The target is a bacterial metallopeptidase family protein.

Target sequence: MVKSRAKENGMPTRLRLNAAEFDGVVAQAIERLPEEIRGYLDNMMIAVRNRPSRSMLREVGLNKGDTLLGLFQGVPLVHRSVTAPPLYPDTIYLFQEPLEEVCNTIEELEEQIEITLVHEVAHFVGMTEERLTELGYG

Starting nanobody, numbered sequentially along the chain: QVQLVESGGGLVQAGGSLRLSCAASGFTFSIARMYWYRQAPGKEREWVAAIRIRDGSTEYADSVKGRFTISRDNAKNTVYLQMNSLKPEDTAVYYCYVVHSATYWGQGTQVTVSA

This is the structural model for those sequences.
Amino acid sequence: MVKSRAKENGMPTRLRLNAAEFDGVVAQAIERLPEEIRGYLDNMMIAVRNRPSRSMLREVGLNKGDTLLGLFQGVPLVHRSVTAPPLYPDTIYLFQEPLEEVCNTIEELEEQIEITLVHEVAHFVGMTEERLTELGYG
Amino acid sequence: QVQLVESGGGLVQAGGSLRLSCAASGFTFSIARMYWYRQAPGKEREWVAAIRIRDGSTEYADSVKGRFTISRDNAKNTVYLQMNSLKPEDTAVYYCYVVHSATYWGQGTQVTVSA
């Protein structure tokens, strides 16, 4: 049964990890990814931040009260130019505090990180919903 | 653009039933976790029910167990909250909430249960 106590109105988050513990959960989530998804990550940076910056929130246009759990920053593969180098390495940001706030257990956090990575990779590579379904995410 | 559109709220007498709907778009529905929350006048927003869309597993707040049922229709990208045996204490604005790579709140639908 999925635990959802982090969604209870007004309750503080119950999950607080130090950086090493959080990085360990990220590593475990990456190990659970399908091989195709993990293959795309080999060419990207994964960066952990405490929370999304104000400029990151502005870029995605979220409503008041919404937040980001992850964010791809880079040029999608279908729009790459061989003559204009990218300004930044392709990076998926994971936002530790928002992720912890929506999860009650380590197992839930690991799964949520997996979901977040799949979502961001799928957008980056233009993966179809059909392919996501074949990988168990559809 | 993520959109969550709640509907089905209204005025009902105690003991009655309502079904709320949350139609979702702009994200991959099948991998989301979706929730109903509610906020009564003068109170903090509180969790009511949750569903993991991937496998359909559900969980409920103690105050609504046995009376409310959360369900999904993957073909319509919609989550429902069937509310039975309604009490005046269930009066609140009910919000749809989604978690995938971001979190999003719906705008809410009013439920009023009269004595």
């Amino acid at each position: 049964m999925v635990k959802s106590r982090a969604k209870e109105n007004g309750m503080p988050t119950r999950l607080r990890l130090n950086a090493a513990e959080f990085d360990g959960v990220v590593a475990q989530a990456i190990e659970r990814l399908p091989e195709e998804i993990r293959g795309y990550l080999d060419n990207m940076m994964i960066a952990v931040r405490n929370r999304p910056s104000r400029s990151m929130l502005r870029e995605v246009g979220l409503n008041k009260g919404d937040t980001l759990l992850g964010l791809f920053q880079g040029v999608p593969l279908v729009h790459r130019s061989v003559t204009a180098p990218p300004l930044y390495p392709d990076t998926i940001y994971l936002f530790q505090e928002p992720l912890e706030e929506v999860c009650n257990t380590i197992e839930e956090l690991e799964e949520q990180i997996e979901i977040t990575l799949v979502h961001e990779v799928a957008h980056f590579v233009g993966m179809t919903e059909e392919r996501l379904t074949e990988l168990g995410y559809g | 653009q993520v959109q969550l559109v709640e509907s089905g709220g209204g005025l009902v007498q105690a003991g009655g039933s309502l079904r709320l709907s949350c139609a979702a778009s702009g994200f991959t529905f099948s991998i989301a976790r979706m929730y109903w929350y509610r906020q009564a006048p003068g109170k903090e927003r509180e969790w009511v029910a949750a569903i993991r869309i991937r496998d359909g597993s559900t969980e409920y707040a103690d105050s609504v167990k046995g009376r409310f049922t959360i369900s999904r229709d993957n073909a319509k990208n919609t989550v429902y909250l069937q509310m039975n045996s309604l009490k005046p204490e269930d009066t609140a604005v009910y919000y749809c909430y989604v978690v995938h790579s971001a979190t999003y709140w719906g705008q809410g639908t009013q439920v009023t249960v009269s004595a």

All structures and binding effects described here come from prediction, and none has been measured.

## Mutant 1: E59→Y

Binder E59, in CDR2, has no steady contact with the target. Once E59→Y is in the sequence, predicted affinity stays about the same. The tyrosine finds no lasting partner either, which probably explains the indifference. The starting sequence remains the working design.

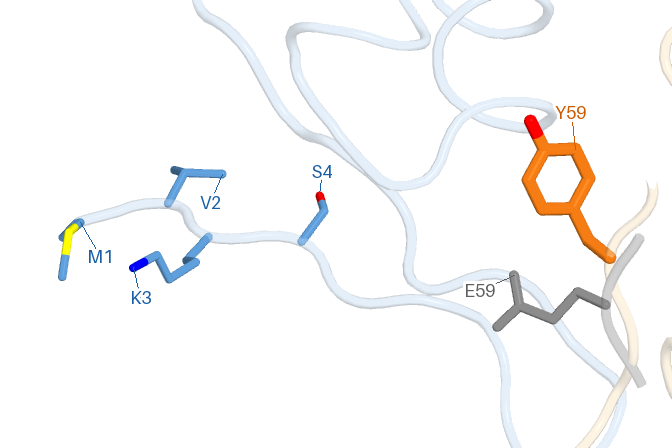
E59→Y beside target M1, V2, K3 and S4, with the old side chain gray, the new one orange and target residues blue. Dashes in these pictures mark polar contacts in a single prediction; the text follows the consensus of the predictions, so the two can differ.

## Mutant 2: Y104→H

Binder Y104, in CDR3, rests against target L62 and D66. The expectation is that Y104→H strengthens binding, and the mutant becomes the working design.

Histidine gives up L62 but stays against D66 and forms a hydrogen bond to it. A smaller, polar ring may suit that carboxylate better. Elsewhere, binder H100 loses its packing against target H119.

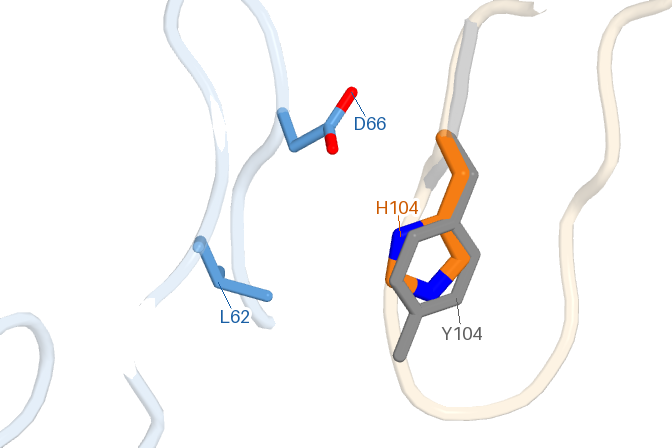
Y104→H with target L62 and D66.

## Mutant 3: S101→R

Binder S101, in CDR3, pairs its backbone with that of target L69 and G70. It also sits against T116 and H119 and hydrogen-bonds to H119 and E120. For S101→R, the computed effect on binding is unfavorable, so serine stays.

Arginine keeps the backbone pairing and makes a salt bridge with E120, but loses T116 and H119. The charge pair apparently does not make up for the close fit of a short polar residue.

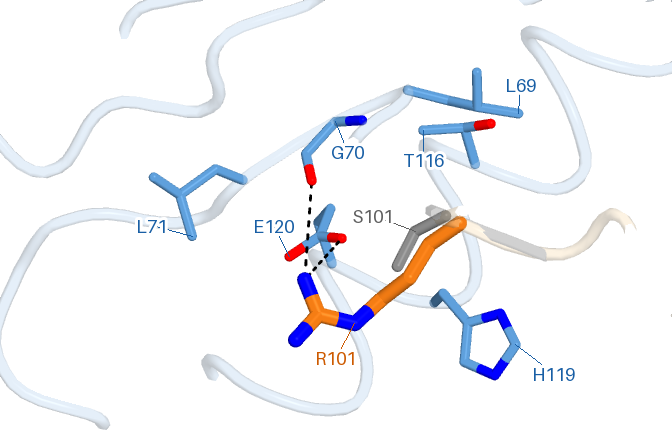
S101→R with target L69, G70, T116, H119 and E120.

## Mutant 4: S101→F + T103→V

This mutant replaces S101 together with another CDR3 residue, T103, which lies against target T67 and L69 and bonds to the T67 backbone through both its main chain and its side chain. The predicted effect is strongly unfavorable, and neither swap is kept.

The model cannot place this binder reliably. Both swaps remove a hydrogen-bonding hydroxyl, and phenylalanine adds considerable bulk, so either could be responsible.

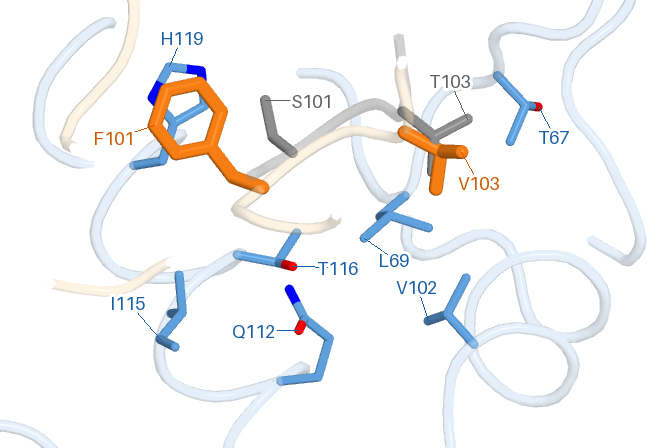
S101→F + T103→V with target T67, L69, T116 and H119.

## Mutant 5: R54→Y

In the working design, CDR2 residue R54 forms a salt bridge with target E114, hydrogen-bonds to the G136 backbone and leans on Y137. R54→Y is predicted to give a much worse binder and is dropped.

No dependable binding mode emerges. Tyrosine could plausibly pack near Y137 but cannot supply a positive charge, which suggests that this acidic part of the target needs one.

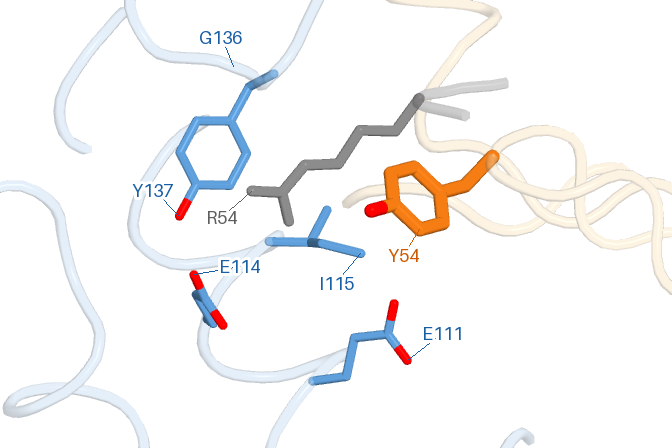
R54→Y with target E111, E114, G136 and Y137.

## Mutant 6: A50→N + T103→Y

Binder A50, in CDR2, has no regular target partner, while T103 holds the T67 backbone and touches L69. With both swaps in place, expected affinity falls sharply, and the working design is unchanged.

The modelled complex is too uncertain to read contacts from. Tyrosine's hydroxyl is probably too far from the main chain to stand in for threonine's, but A50→N may also do harm.

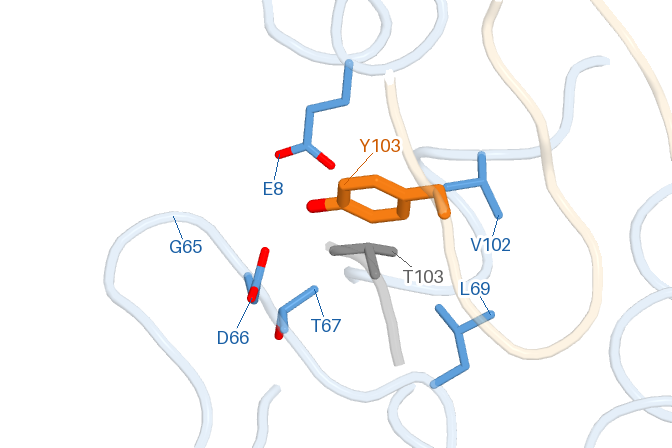
T103→Y with target D66, T67, L69 and V102.

## Mutant 7: F27→E + T28→Y

In CDR1, binder F27 makes no sustained target contact, and T28 touches only target E129. The prediction is that F27→E + T28→Y strengthens binding, and both swaps join H104 in the working design.

Y28 lies against target H119, A122, H123, M127 and L132. Its hydroxyl bonds to the backbone of A122 and M127, and its own backbone bonds to E129. E27 adds a hydrogen bond to H123. Further away, binder H100 regains its packing on H119 and bonds to H119 and T116, while binder V99 and H104 loosen from target V102 and D66.

The likely gain is a ring covering a partly hydrophobic patch with its polar tip satisfied, though this mutant alone cannot divide the credit.

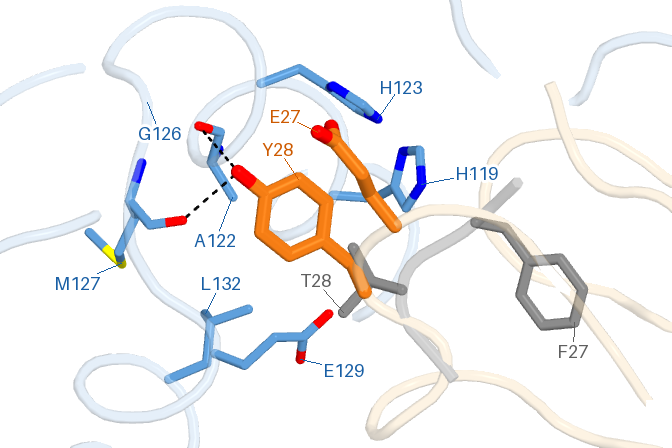
F27→E + T28→Y with target H119, A122, H123, M127, E129 and L132.

## Mutant 8: V99→S + T103→I

Binder V99, in CDR3, now only grazes target L69, V102 and Q112, while T103 retains its bonds to T67 and its contact with L69. The computed verdict on this pair is strongly unfavorable, and both are discarded.

The binder has no convincing placement. Isoleucine keeps threonine's branching but lacks its hydroxyl, so the lost bond to T67 is a suspect. The effect of V99→S cannot be separated out.

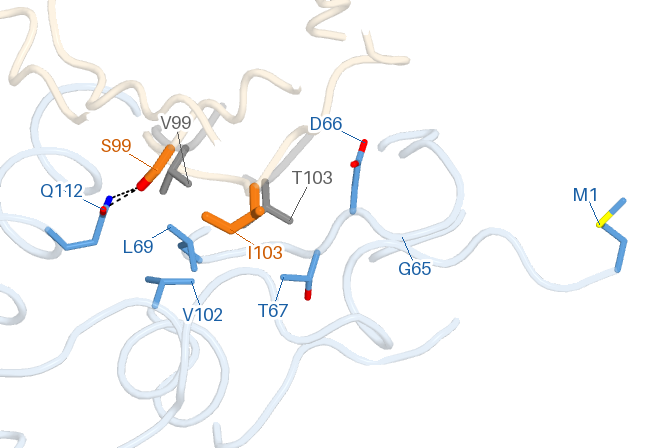
V99→S + T103→I with target T67, L69, V102 and Q112.

## Mutant 9: Y28→S

Binder Y28 spans the target patch from H119 to L132 and bonds to its backbone. The predicted effect of Y28→S on binding is a large loss, so tyrosine stays.

Serine merely brushes H119. Binder S30 also loses its bond to E129, and I31 leaves I115 and H119, although A32 picks up I115. Since E27 is still present, this swap isolates the value of Y28, which appears both to fill the patch and to steady the neighboring loop.

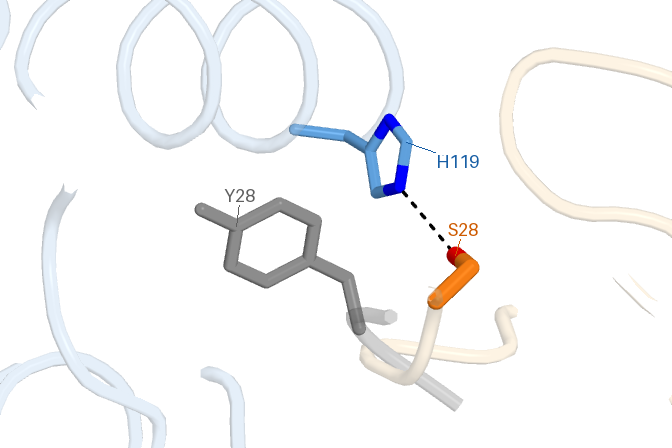
Y28→S near target H119, with the old binder superposed on the new pose.

## Mutant 10: Y28→T + H104→Y

These swaps restore two starting residues. Y28 has its broad contact around target A122 and M127, whereas H104 by now only skims L62 and D66. The result is predicted to be a worse binder and is not carried forward.

T28 holds no steady contact, Y104 touches L62, and the binder shifts. Binder F29 moves onto target H119 and L132 and S30 pairs with the Y137 backbone, but the S30 bond to E129 and the I31 contacts with I115 and H119 disappear. F29 may partly replace the missing ring. Losing Y28 is the likelier cause of the decline, although Y104 may contribute.

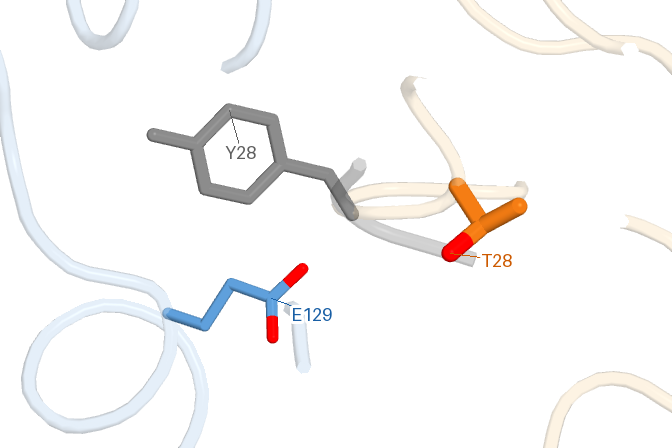
Y28→T near target E129, with the old binder superposed on the new pose.

## Mutant 11: S101→P

Binder S101 still pairs with the L69 and G70 backbone and hydrogen-bonds to H119 and E120. Once it becomes proline, modelled affinity is far lower, and the swap is rejected.

Proline still touches T116 and H119 and bonds to L69, but the bonds to G70, H119 and E120 are gone. Binder H100 loses its backbone bonds to Q112 and T116, and S30 releases E129, while H104 regains a bond to D66. With neither a backbone NH nor a polar side chain, proline probably breaks up the hydrogen-bond network.

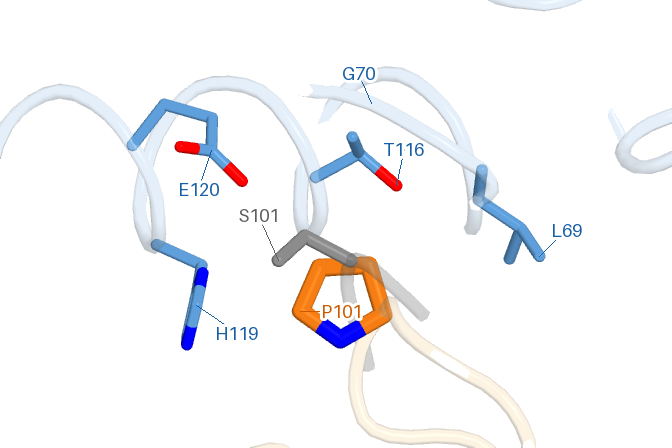
S101→P with target L69, G70, T116, H119 and E120.

## Mutant 12: Y28→W + R33→I

Both positions are in CDR1, where Y28 bonds to the backbone of target A122 and M127, and R33 only lightly contacts Q112. The pair is expected to weaken binding greatly, and the working design stands.

No trustworthy complex is obtained. Tryptophan is larger and lacks tyrosine's hydroxyl, while isoleucine removes a residue that reached target V102, E108 and Q112 in the starting design. Either change could explain the result.

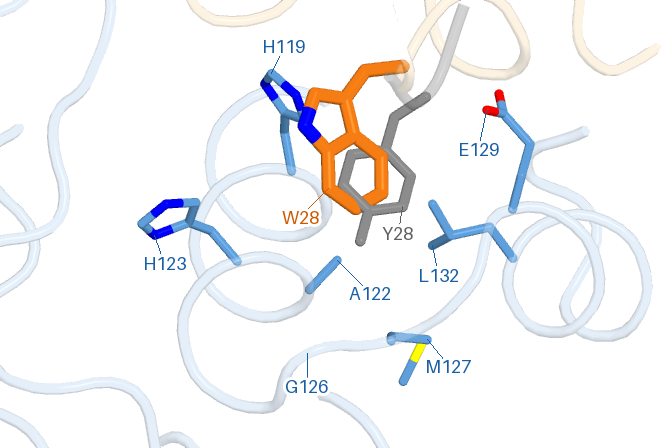
Y28→W with target H119, A122, H123, M127 and L132.

## Mutant 13: T103→L

Binder T103, bonded to the T67 backbone and resting on L69, now changes alone. T103→L is computed to be strongly unfavorable for binding, so threonine is retained.

Again the binder cannot be placed with confidence, and here one swap is enough. A short side chain able to bond to T67 seems to matter more than extra hydrophobic surface, which also fits the paired mutants carrying valine, tyrosine and isoleucine.

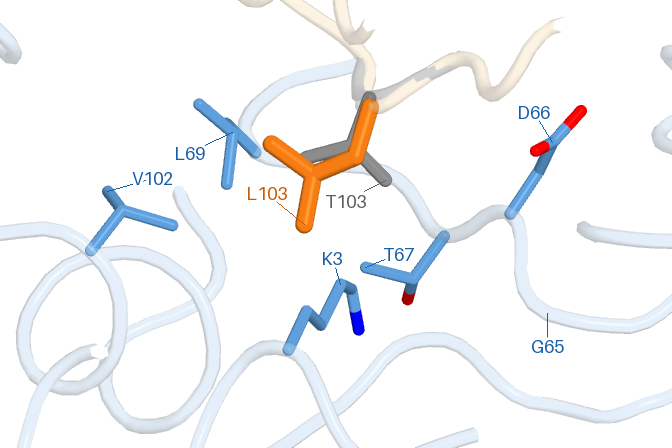
T103→L with target D66, T67, L69 and V102.

## Mutant 14: S30→N + S101→H

Binder S30, in CDR1, hydrogen-bonds to target E129 and the Y137 backbone, while S101 bonds to L69, G70, H119 and E120. The predicted effect is unfavorable, and both serines stay.

N30 makes only glancing contacts with E129, T133, Y137 and G138. H101 keeps the backbone pairing and the E120 bond but loses the H119 bond and the T116 contact. Binder V99 and A102 gain packing on target V102 and L62, while Y28 and Y35 lose target M127 and V2. Both larger residues sacrifice hydrogen bonds, so the cost may be shared.

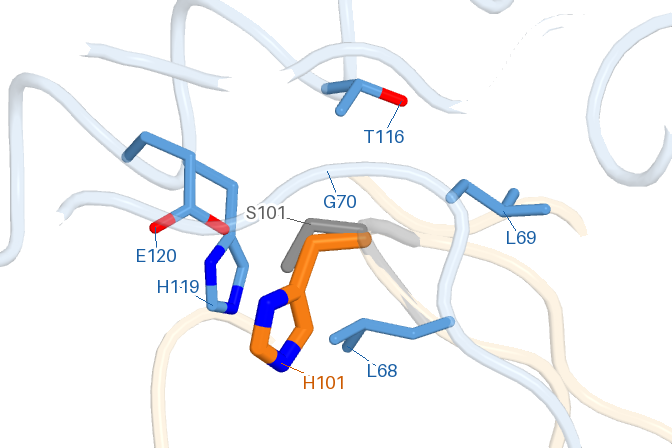
S101→H with target L69, G70, T116, H119 and E120.

## Mutant 15: H100→S + S101→D

Binder H100 bonds through its backbone to target Q112 and T116, and both packs against and bonds to H119. Next to it, S101 engages L69, G70, T116, H119 and E120. This pair is predicted to give a better binder and enters the working design.

S100 keeps only the backbone bond to Q112, and binder Y35 loses target V2. D101 preserves the backbone pairing and the H119 hydrogen bond, but brings a negative charge close to E120. These contacts do not explain the gain, and neither swap is tested alone.

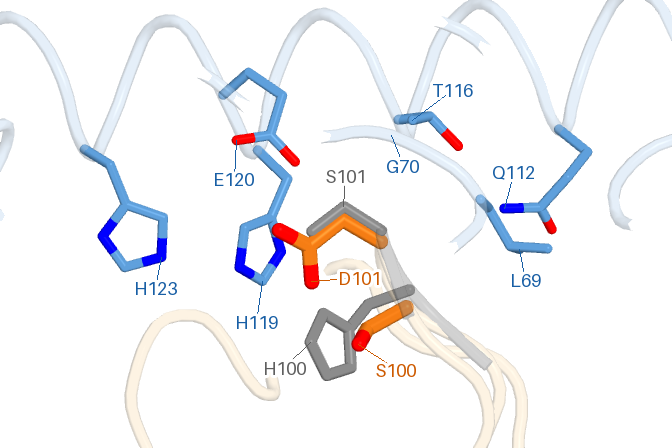
H100→S + S101→D with target L69, G70, Q112, H119 and E120.

## What the target asks of a binder

The best design carries F27→E + T28→Y + H100→S + S101→D + Y104→H. It is predicted to bind far better than the start, with a confidently modelled interface.

Final sequence: QVQLVESGGGLVQAGGSLRLSCAASGEYFSIARMYWYRQAPGKEREWVAAIRIRDGSTEYADSVKGRFTISRDNAKNTVYLQMNSLKPEDTAVYYCYVVSDATHWGQGTQVTVSA

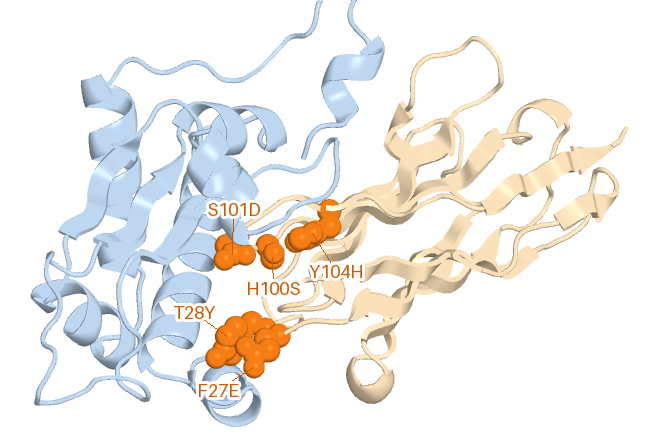
The final complex, with the target pale blue, the binder pale orange and the side chains that differ from the start as orange spheres.

In CDR1, the predictions favor tyrosine at binder position 28, with its ring against target H119, A122, H123, M127 and L132 and its hydroxyl reaching the backbone. Small residues leave that patch largely unfilled. S30 bonds to E129 and Y137, supported by I31 against V118, H119 and Y137, while R33 bonds to V102 and Q112.

In CDR2, they favor positive charge facing the target's acidic helix. Binder R54 pairs with E111 and E114, despite nearby target R32, and R52 also pairs with E111.

In CDR3, they favor an intact backbone pairing with target T67, L69 and G70. Position 101 does best with a short polar residue that bonds to H119, meaning serine, or aspartate alongside S100. Position 103 does best with threonine. Binder E27 and H104 arrive with predicted gains but hold no steady contact in the final complex, so their roles are less certain.

The predictions argue against shrinking Y28, removing the charge at 54, placing proline or a bulky residue at 101, and trading T103 for a hydrophobic side chain.